# Substitutions in a minibinder against an HTH asnC-type domain-containing protein

The target is an HTH asnC-type domain-containing protein.

Target sequence: MKKEKALDDIDKNIIRILQEDARTSYREIQDSLGISIGTIHNRISKLRDYGIIEGYTLKLNNVKLGYKLTFLIRINCDGKHTEEILNEIKKTPEVCSIFHTTGEQSAALICRFKSSEDVHNFIRELNEKEFITRTNSNMILKEYKNSSFVEM

Starting binder sequence: HSHSLDIVLSIQMRPRKTRDKSPRFDLDFRLDIDVDDDDDDDDDKEIIKQALSFFFEMRSRFASDRRYSLSARVRVRFRRRRR

Modelled complex:
């Protein structure tokens, strides 16, 4: 069984440009890289077909949307019920990330809230879940970097 | 610039062994602030103000909630200048 060919420099440079601004036109990419629009189209089509480019979305400023409070919340729960609990928690819009982890903690959450009342309500709801044995919530003071992808 | 302000704000919760009785949870709420005594950064002052406001608001909310046995602590320490 043959392995899929690794990305070449053209593929990587196209990805780098689109990581900066996904609305970059094919003409702008051509001006930057010196390759034909046909080549750009074919390479982007292949990256999509292989599943490397999964889609396009918005970056939003959570603070300007009113979400001024960011927390790292660590959860210990009964190992038999961890997946069930995390699937329930992911339905809450304020929960931006959930990681099921190895070690003593079962999961780590990144949560964003508008008010201390919302934090209090979330912590109450979390504590009421039957199989949670411990939670630890830490306020995040500053986000130096928060990226959902590896920069090429 | 680094180390002029260190803040730890944490909320730790554990269910008590006797869950059928009030309070049902032990809650440890901690705010520790360590700041250089010559720190006059306006951003640092605002972060301290927000952390203190949040701490006292949440302490009040948990203190009135019969489900929790609350242990709440705030410490503010000013470090001496070394120059």
């Amino acid at each position: 069984m043959k392995k899929e060919k690794a990305l070449d420099d053209i593929d990587k440079n196209i990805i780098r440009i689109l990581q900066e601004d996904a609305r970059t036109s094919y003409r702008e990419i051509q001006d930057s890289l010196g390759i034909s629009i046909g080549t750009i189209h074919n390479r982007i089509s292949k990256l999509r077909d292989y599943g490397i480019i999964e889609g396009y979305t918005l970056k939003l400023n959570n603070v300007k949307l009113g979400y001024k409070l960011t927390f790292l919340i660590r959860i210990n729960c009964d190992g038999k019920h961890t997946e069930e609990i995390l699937n329930e928690i992911k339905k809450t819009p304020e929960v931006c990330s959930i990681f099921h982890t190895t070690g003593e903690q079962s999961a780590a959450l990144i949560c964003r809230f508008k008010s201390s009342e919302d934090v209090h309500n979330f912590i109450r709801e979390l504590n009421e879940k039957e199989f949670i044995t411990r939670t630890n919530s830490n306020m995040i003071l500053k986000e130096y970097k928060n990226s959902s992808f590896v920069e090429m | 610039h680094s180390h002029s302000l260190d803040i730890v704000l944490s909320i730790q919760m554990r269910p008590r062994k006797t869950r059928d009785k009030s309070p049902r949870f032990d809650l440890d709420f901690r705010l520790d602030i360590d700041v250089d005594d010559d720190d006059d950064d306006d951003d640092d002052k605002e972060i301290i103000k927000q952390a203190l406001s949040f701490f006292f608001e949440m302490r009040s909310r948990f203190a009135s909630d019969r489900r929790y046995s609350l242990s709440a602590r705030v410490r503010v320490r000013f470090r001496r200048r070394r120059r």

All structures and binding outcomes described here are computed predictions rather than measurements.

## Ser10Thr/Arg61Lys

For the Ser10Thr/Arg61Lys candidate, predicted binding stays about level with the starting design, which remains the current lead. On the binder's first strand, Thr10 adds a hydrogen bond to target Asn138. On its helix, Lys61 keeps arginine's contacts with target Glu117 and His120, reaches Ser116 and forms a salt bridge with Glu117. These polar additions bring no evident benefit.

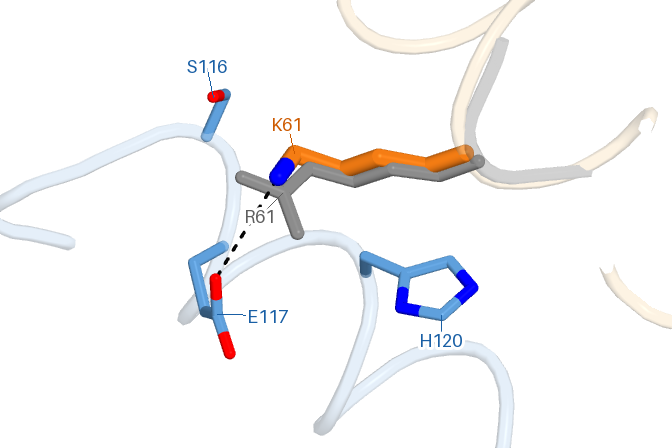
Arg61Lys beside target Ser116, Glu117 and His120, with the old side chain gray, the new one orange and target residues blue. Each close-up shows one of several predicted models, with close polar atoms joined by dashes; the description keeps to bonds found in a majority of the models.

## Phe25Leu

Phe25Leu is predicted to be unfavorable for binding. In the current lead, Phe25 on the binder's second strand rests against target Asn127. The candidate cannot be placed reliably on the target, suggesting that the smaller leucine is a poor substitute for the flat ring.

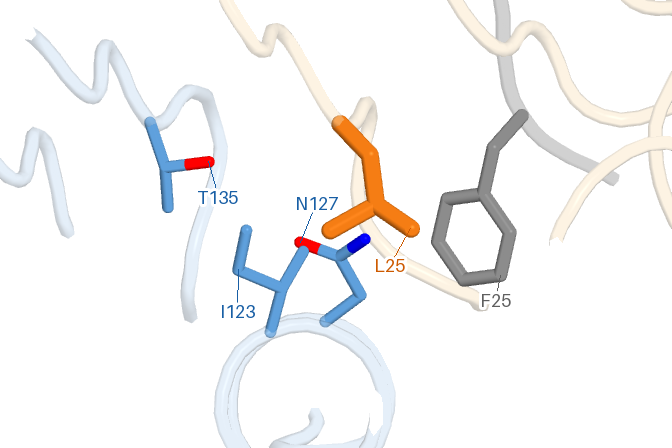
Phe25Leu overlaid on the earlier pose, with target Ile123, Asn127 and Thr135.

## Ile7Arg/Ile11Val

Ile7Arg/Ile11Val binds more weakly than the current lead in the prediction. Both isoleucines lie on the binder's first strand: Ile7 touches target Leu141, while Ile11 touches target Ile123 and pairs its backbone with Ser137. No dependable binding mode emerges. Either a charge beside leucine or a shortened hydrophobic side chain could be responsible.

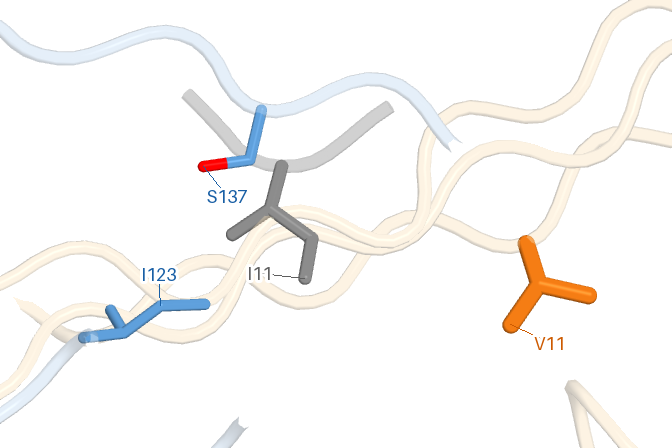
Ile11Val overlaid on the earlier pose, with target Ile123 and Ser137.

## Phe25Tyr/Ile47Met/Phe54Trp

The predicted outcome for Phe25Tyr/Ile47Met/Phe54Trp is a loss of affinity. On the binder's helix, Ile47 only grazes target Leu141, whereas Phe54 sits among target Leu69, Phe71, Ser116, Val119 and Met139. Tryptophan may crowd this largely hydrophobic pocket, but the candidate's placement is uncertain, and the other substitutions, including the hydroxyl added near target Asn127, may contribute.

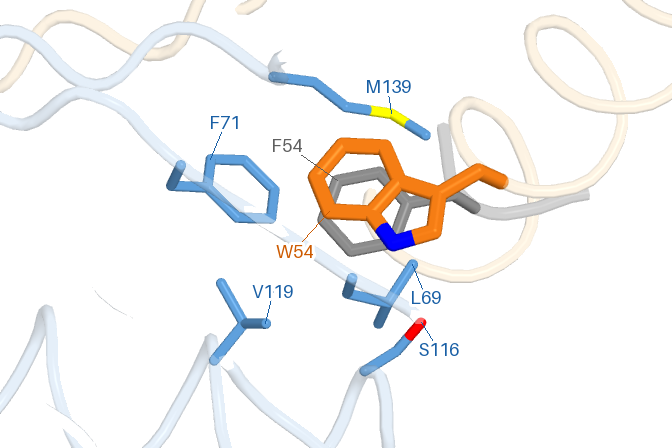
Phe54Trp with target Leu69, Phe71, Ser116, Val119 and Met139.

## Ile11Val/Tyr68Leu

Ile11Val/Tyr68Leu is expected to bind worse. Leucine cannot make the hydrogen bond from Tyr68, on the binder's third strand, to target Asn127, and valine has less reach toward target Ile123. The modelled complex is unreliable. Both candidates carrying Val11 fall behind, although neither isolates it.

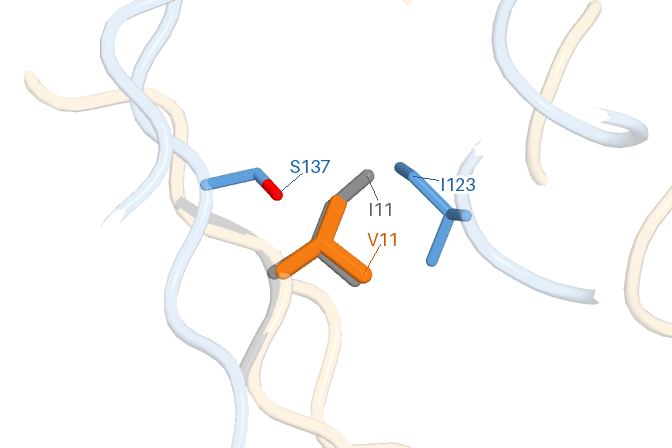
Ile11Val with target Ile123 and Ser137.

## Ile47Met/Met58Gln/Arg61Phe

With Ile47Met/Met58Gln/Arg61Phe, the computed strength of binding persists, and the lead is unchanged. Binder Met47 now reaches target Leu141. Gln58 trades methionine's packing on target Ser116 and Val119 for a hydrogen bond to the Ser116 backbone, while Phe61 lies against target Ser116, Glu117 and His120. Binder position 61 apparently does not need a positive charge.

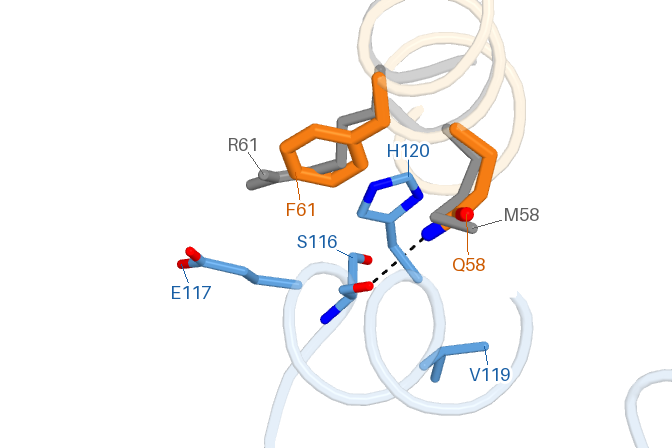
Met58Gln and Arg61Phe with target Ser116, Glu117, Val119 and His120.

## Ile11Leu/Phe25Leu

Ile11Leu/Phe25Leu is unfavorable for modelled binding and yields no trustworthy placement. It alters the binder side chains facing target Ile123 and Asn127. Because Phe25Leu is detrimental alone, the result says little about leucine at position 11.

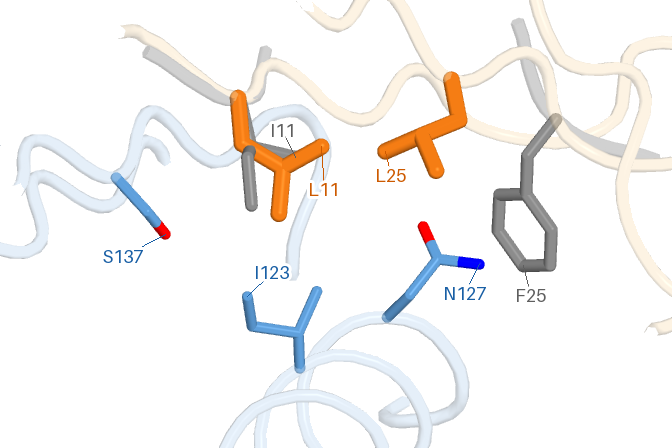
Ile11Leu and Phe25Leu with target Ile123, Asn127 and Ser137.

## Met13His/Tyr68Asp

Predicted binding of Met13His/Tyr68Asp is far weaker than that of the current lead. Binder Met13 lies against target Asn127 and pairs its backbone with Thr135, while binder Tyr68 hydrogen-bonds to the same asparagine. The candidate's position is unresolved. Exchanging both for more polar residues may strip nonpolar cover from this part of the target helix.

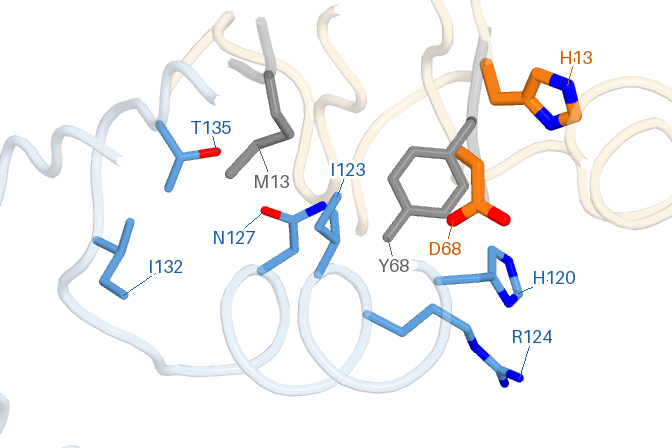
Met13His and Tyr68Asp overlaid on the earlier pose, with target residues including Ile123, Asn127 and Thr135.

## Phe62Trp

For Phe62Trp, the prediction is a gain of affinity. Phe62 on the binder's helix packs against target His120 and Ile123, whereas tryptophan hydrogen-bonds to His120. Binder Met13, Pro15 and Ile47 gain contacts with target Ile123, Asn127 and Leu141, respectively, although binder Arg67 loses its salt bridge to target Glu128. The larger ring, with its polar NH, may seat the binder better. This candidate becomes the current lead.

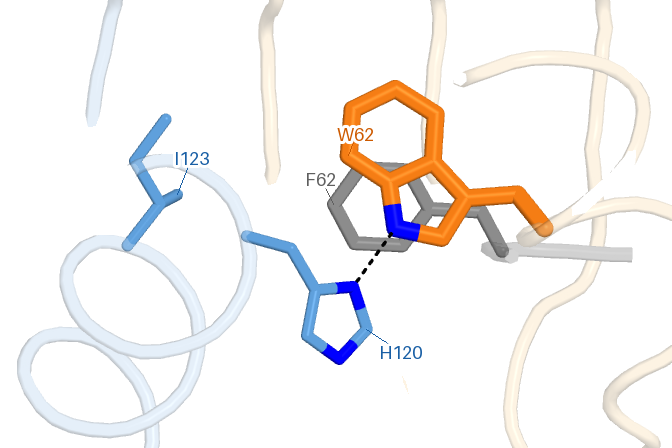
Phe62Trp with target His120 and Ile123.

## Pro23Ala/Phe54Leu

Pro23Ala/Phe54Leu is expected to bind far worse. Binder Pro23, in a loop, only brushes target Glu128, and alanine makes no lasting contact. Leu54 still touches target Leu69, Phe71 and Ser116 but loses Val119 and Met139. An underfilled pocket is the likelier cause, though removing proline could also loosen the loop.

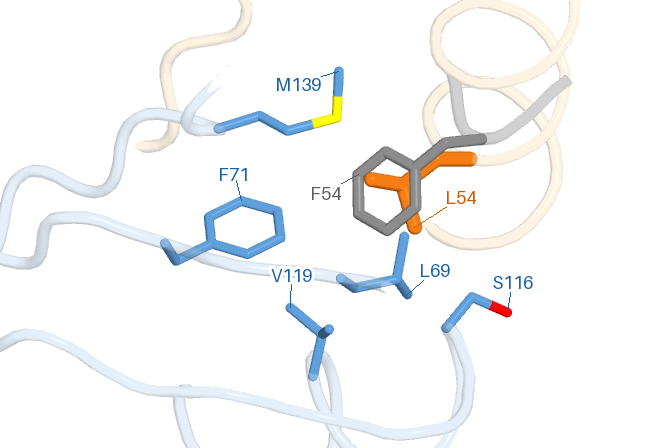
Phe54Leu with target Leu69, Phe71, Ser116, Val119 and Met139.

## Leu9Tyr/Arg61Gln

For Leu9Tyr/Arg61Gln, the predicted strength of binding shrinks sharply, and no credible complex forms. Binder Leu9 packs against target Met139 and pairs with its backbone. Since position 61 accepts both lysine and phenylalanine, the bulky tyrosine is the stronger suspect and may obstruct the strand pairing.

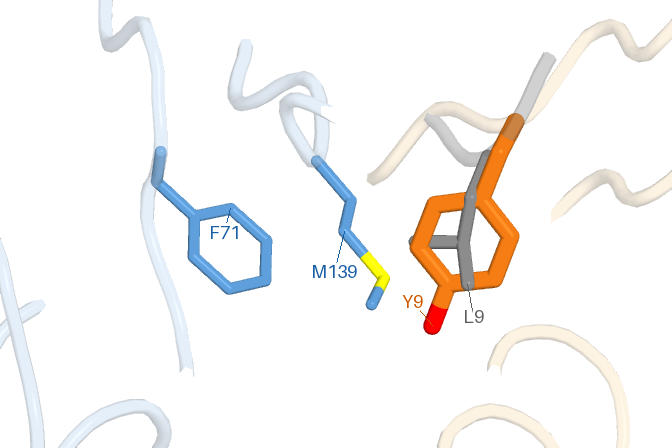
Leu9Tyr with target Phe71 and Met139.

## Met58Val

Met58Val is computed to be unfavorable for binding. Binder Met58 spans target Ser116 and His120, but valine reaches only Ser116. A short, beta-branched side chain probably covers the target helix less well, and it is also less suited to the binder's own helix.

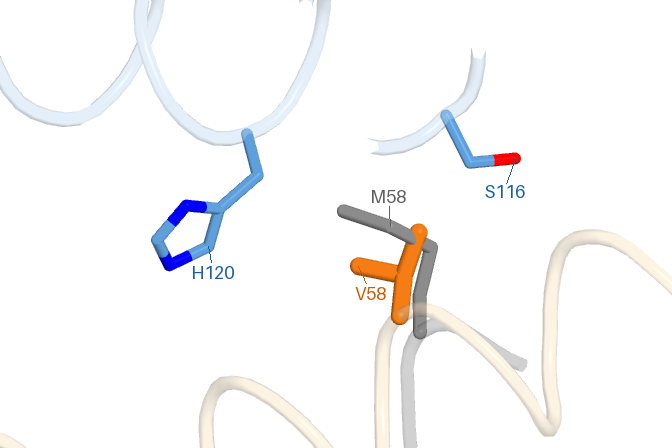
Met58Val with target Ser116 and His120.

## Ser10Val/Gln12Asp

Ser10Val/Gln12Asp binds more strongly than the current lead in the prediction. Binder Val10, like serine, only skims target Asn136, Ser137 and Asn138. Asp12 replaces glutamine's hydrogen bond to target Arg134 with a salt bridge and also hydrogen-bonds to target Asn136. Charge complementarity is a plausible explanation, although valine's preference for strands may help too. Both substitutions enter the lead.

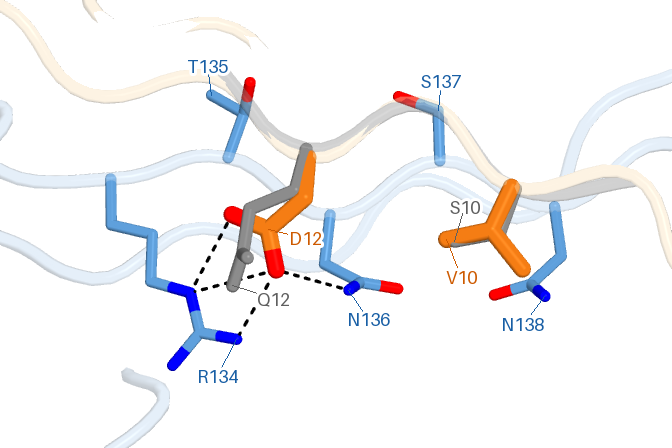
Gln12Asp and Ser10Val along target residues Arg134 to Asn138.

## Asp12Glu/Arg61Val

The predicted outcome for Asp12Glu/Arg61Val is essentially no change in affinity, so neither substitution is kept. Binder Glu12 preserves the salt bridge to target Arg134 but loses the hydrogen bond to Asn136. Val61 gives up target Glu117 and scarcely reaches His120. Either acid seems to serve at position 12, and position 61 again appears permissive.

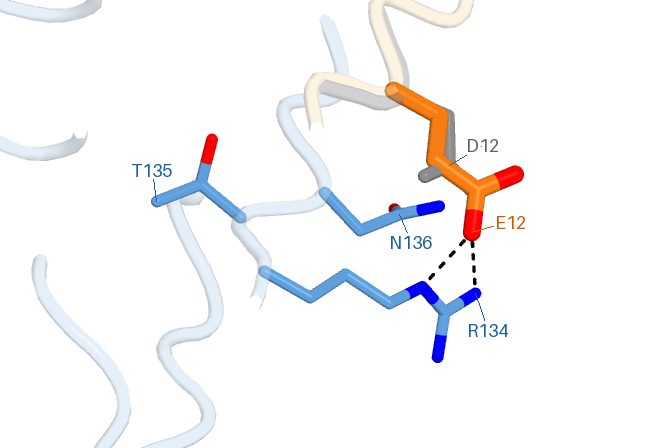
Asp12Glu with target Arg134, Thr135 and Asn136.

## Met58Gln/Trp62Phe

Met58Gln/Trp62Phe is expected to weaken binding. Binder Gln58 hydrogen-bonds to the backbone of target Ser116 but loses Val119. Phe62 returns to packing on target His120 and Ile123 without tryptophan's hydrogen bond, and the binder's Met13 and Pro15 lose contacts with the same target helix. Reversing the beneficial Phe62Trp probably accounts for the decline.

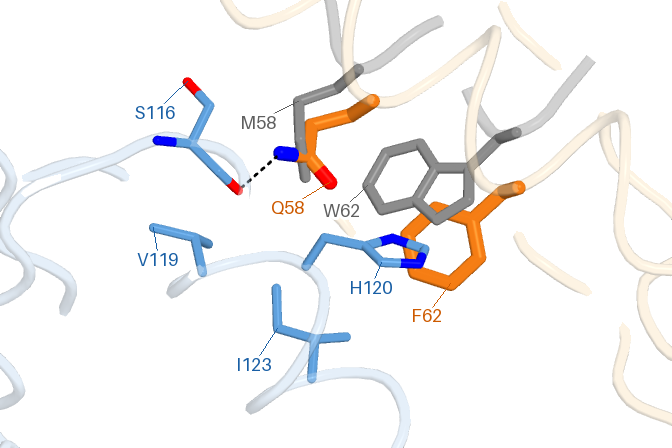
Met58Gln and Trp62Phe with target Ser116, Val119, His120 and Ile123.

## Arg14His/Phe54Gln

With Arg14His/Phe54Gln, modelled binding falls steeply. Binder His14 keeps contact with target Arg134 while removing a close pairing of like charges, which should do little harm. Gln54, however, retains only target Leu69 from the pocket that phenylalanine fills. A polar amide is probably a poor match for that hydrophobic surface.

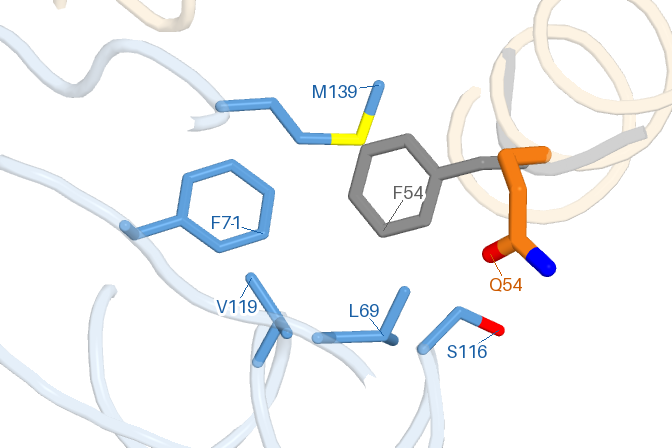
Phe54Gln with target Leu69, Phe71, Ser116, Val119 and Met139.

## Met13Ile/Met58Gln/Arg61Met

Met13Ile/Met58Gln/Arg61Met is favorable for predicted binding, and all three substitutions are carried forward. Binder Ile13 loses target Ile123 but keeps the Asn127 contact and backbone pairing with Thr135. Gln58 exchanges methionine's packing for hydrogen bonds to the side chain and backbone of target Ser116. Met61 covers target Ser116, Glu117 and His120, and binder Trp62 gains contact with target Ile123 and Arg124. No single substitution can be credited, particularly as Gln58 also appears in a neutral and a weaker candidate.

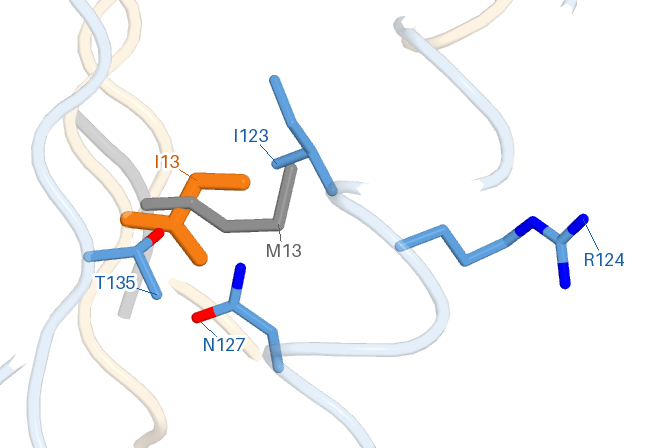
Met13Ile with target Ile123, Arg124, Asn127 and Thr135.

## Pro15Lys/Ala51His

Computed binding of Pro15Lys/Ala51His is stronger than that of the current lead, which it replaces. Binder Pro15 merely rests on target Thr133. Lysine supplies the backbone NH that proline lacks and pairs with Thr133, while also hydrogen-bonding to the backbones of target Asn127, Lys129, Glu130 and Ile132. Its amine likely caps the carbonyls at the end of the target helix. His51 on the binder's helix reaches target Met139, where alanine makes no steady contact, so both substitutions may contribute.

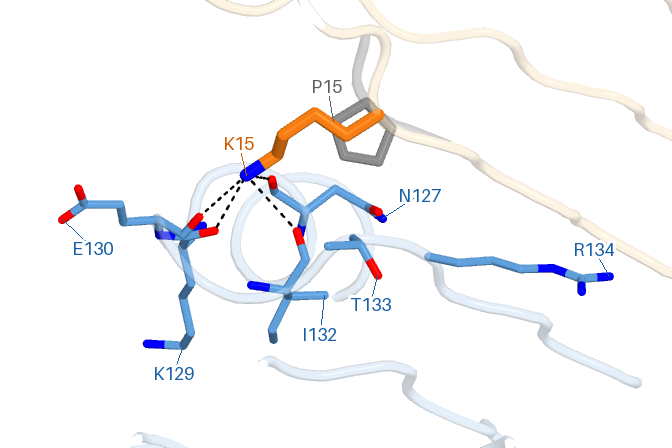
Pro15Lys with target Asn127, Lys129, Glu130, Ile132, Thr133 and Arg134.

## Ala72Pro/Arg77Lys

For Ala72Pro/Arg77Lys, the prediction is no appreciable change in affinity, and the lead stands. Both positions lie on the binder's third strand, and neither makes sustained contact with the target before or after substitution.

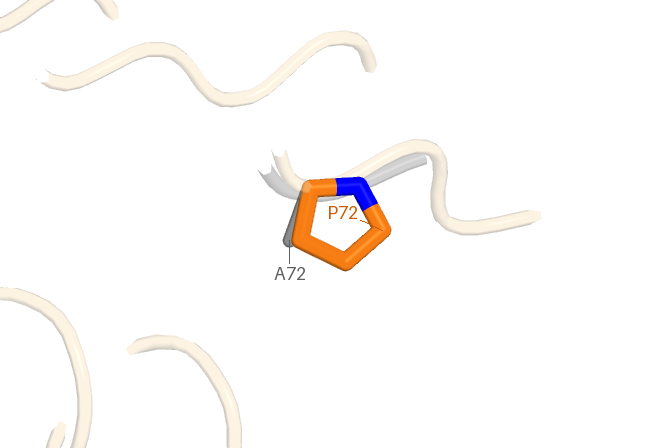
Ala72Pro, with no target residue near enough to be drawn.

## Final design

The best design is the Pro15Lys/Ala51His candidate, which also carries Ser10Val, Gln12Asp, Met13Ile, Met58Gln, Arg61Met and Phe62Trp. It is predicted to bind far better than the starting design, and its interface is modelled with confidence.

Final binder sequence: HSHSLDIVLVIDIRKRKTRDKSPRFDLDFRLDIDVDDDDDDDDDKEIIKQHLSFFFEQRSMWASDRRYSLSARVRVRFRRRRR

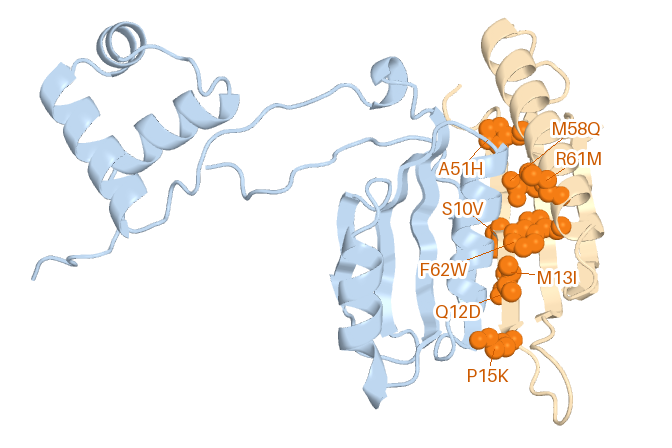
The final complex, with the target pale blue, the binder pale orange and side chains that differ from the start as orange spheres.

## What the predictions favor

The predictions favor a binder strand whose positions 9, 11, 13 and 15 pair with the backbone of target Met139, Ser137, Thr135 and Thr133. The preferred binder side chains are aliphatic at 7, 9, 11 and 13, acidic at 12 opposite target Arg134, and lysine at 15 for the end of the target helix. Binder Phe25 is best retained against target Asn127.

On the binder's helix, the predictions favor phenylalanine at 54 in the pocket around target Leu69, Phe71, Val119 and Met139, with His51 alongside, and tryptophan at 62 against target His120, Ile123 and Arg124. Binder position 58 suits methionine or glutamine near target Ser116, while 61 tolerates varied side chains.

Leu25 and Val58 are each disfavored alone in the binder. Evidence from combined substitutions also argues against leucine, glutamine or tryptophan at 54, arginine at 7, tyrosine at 9, valine at 11, histidine at 13 and replacement of Tyr68.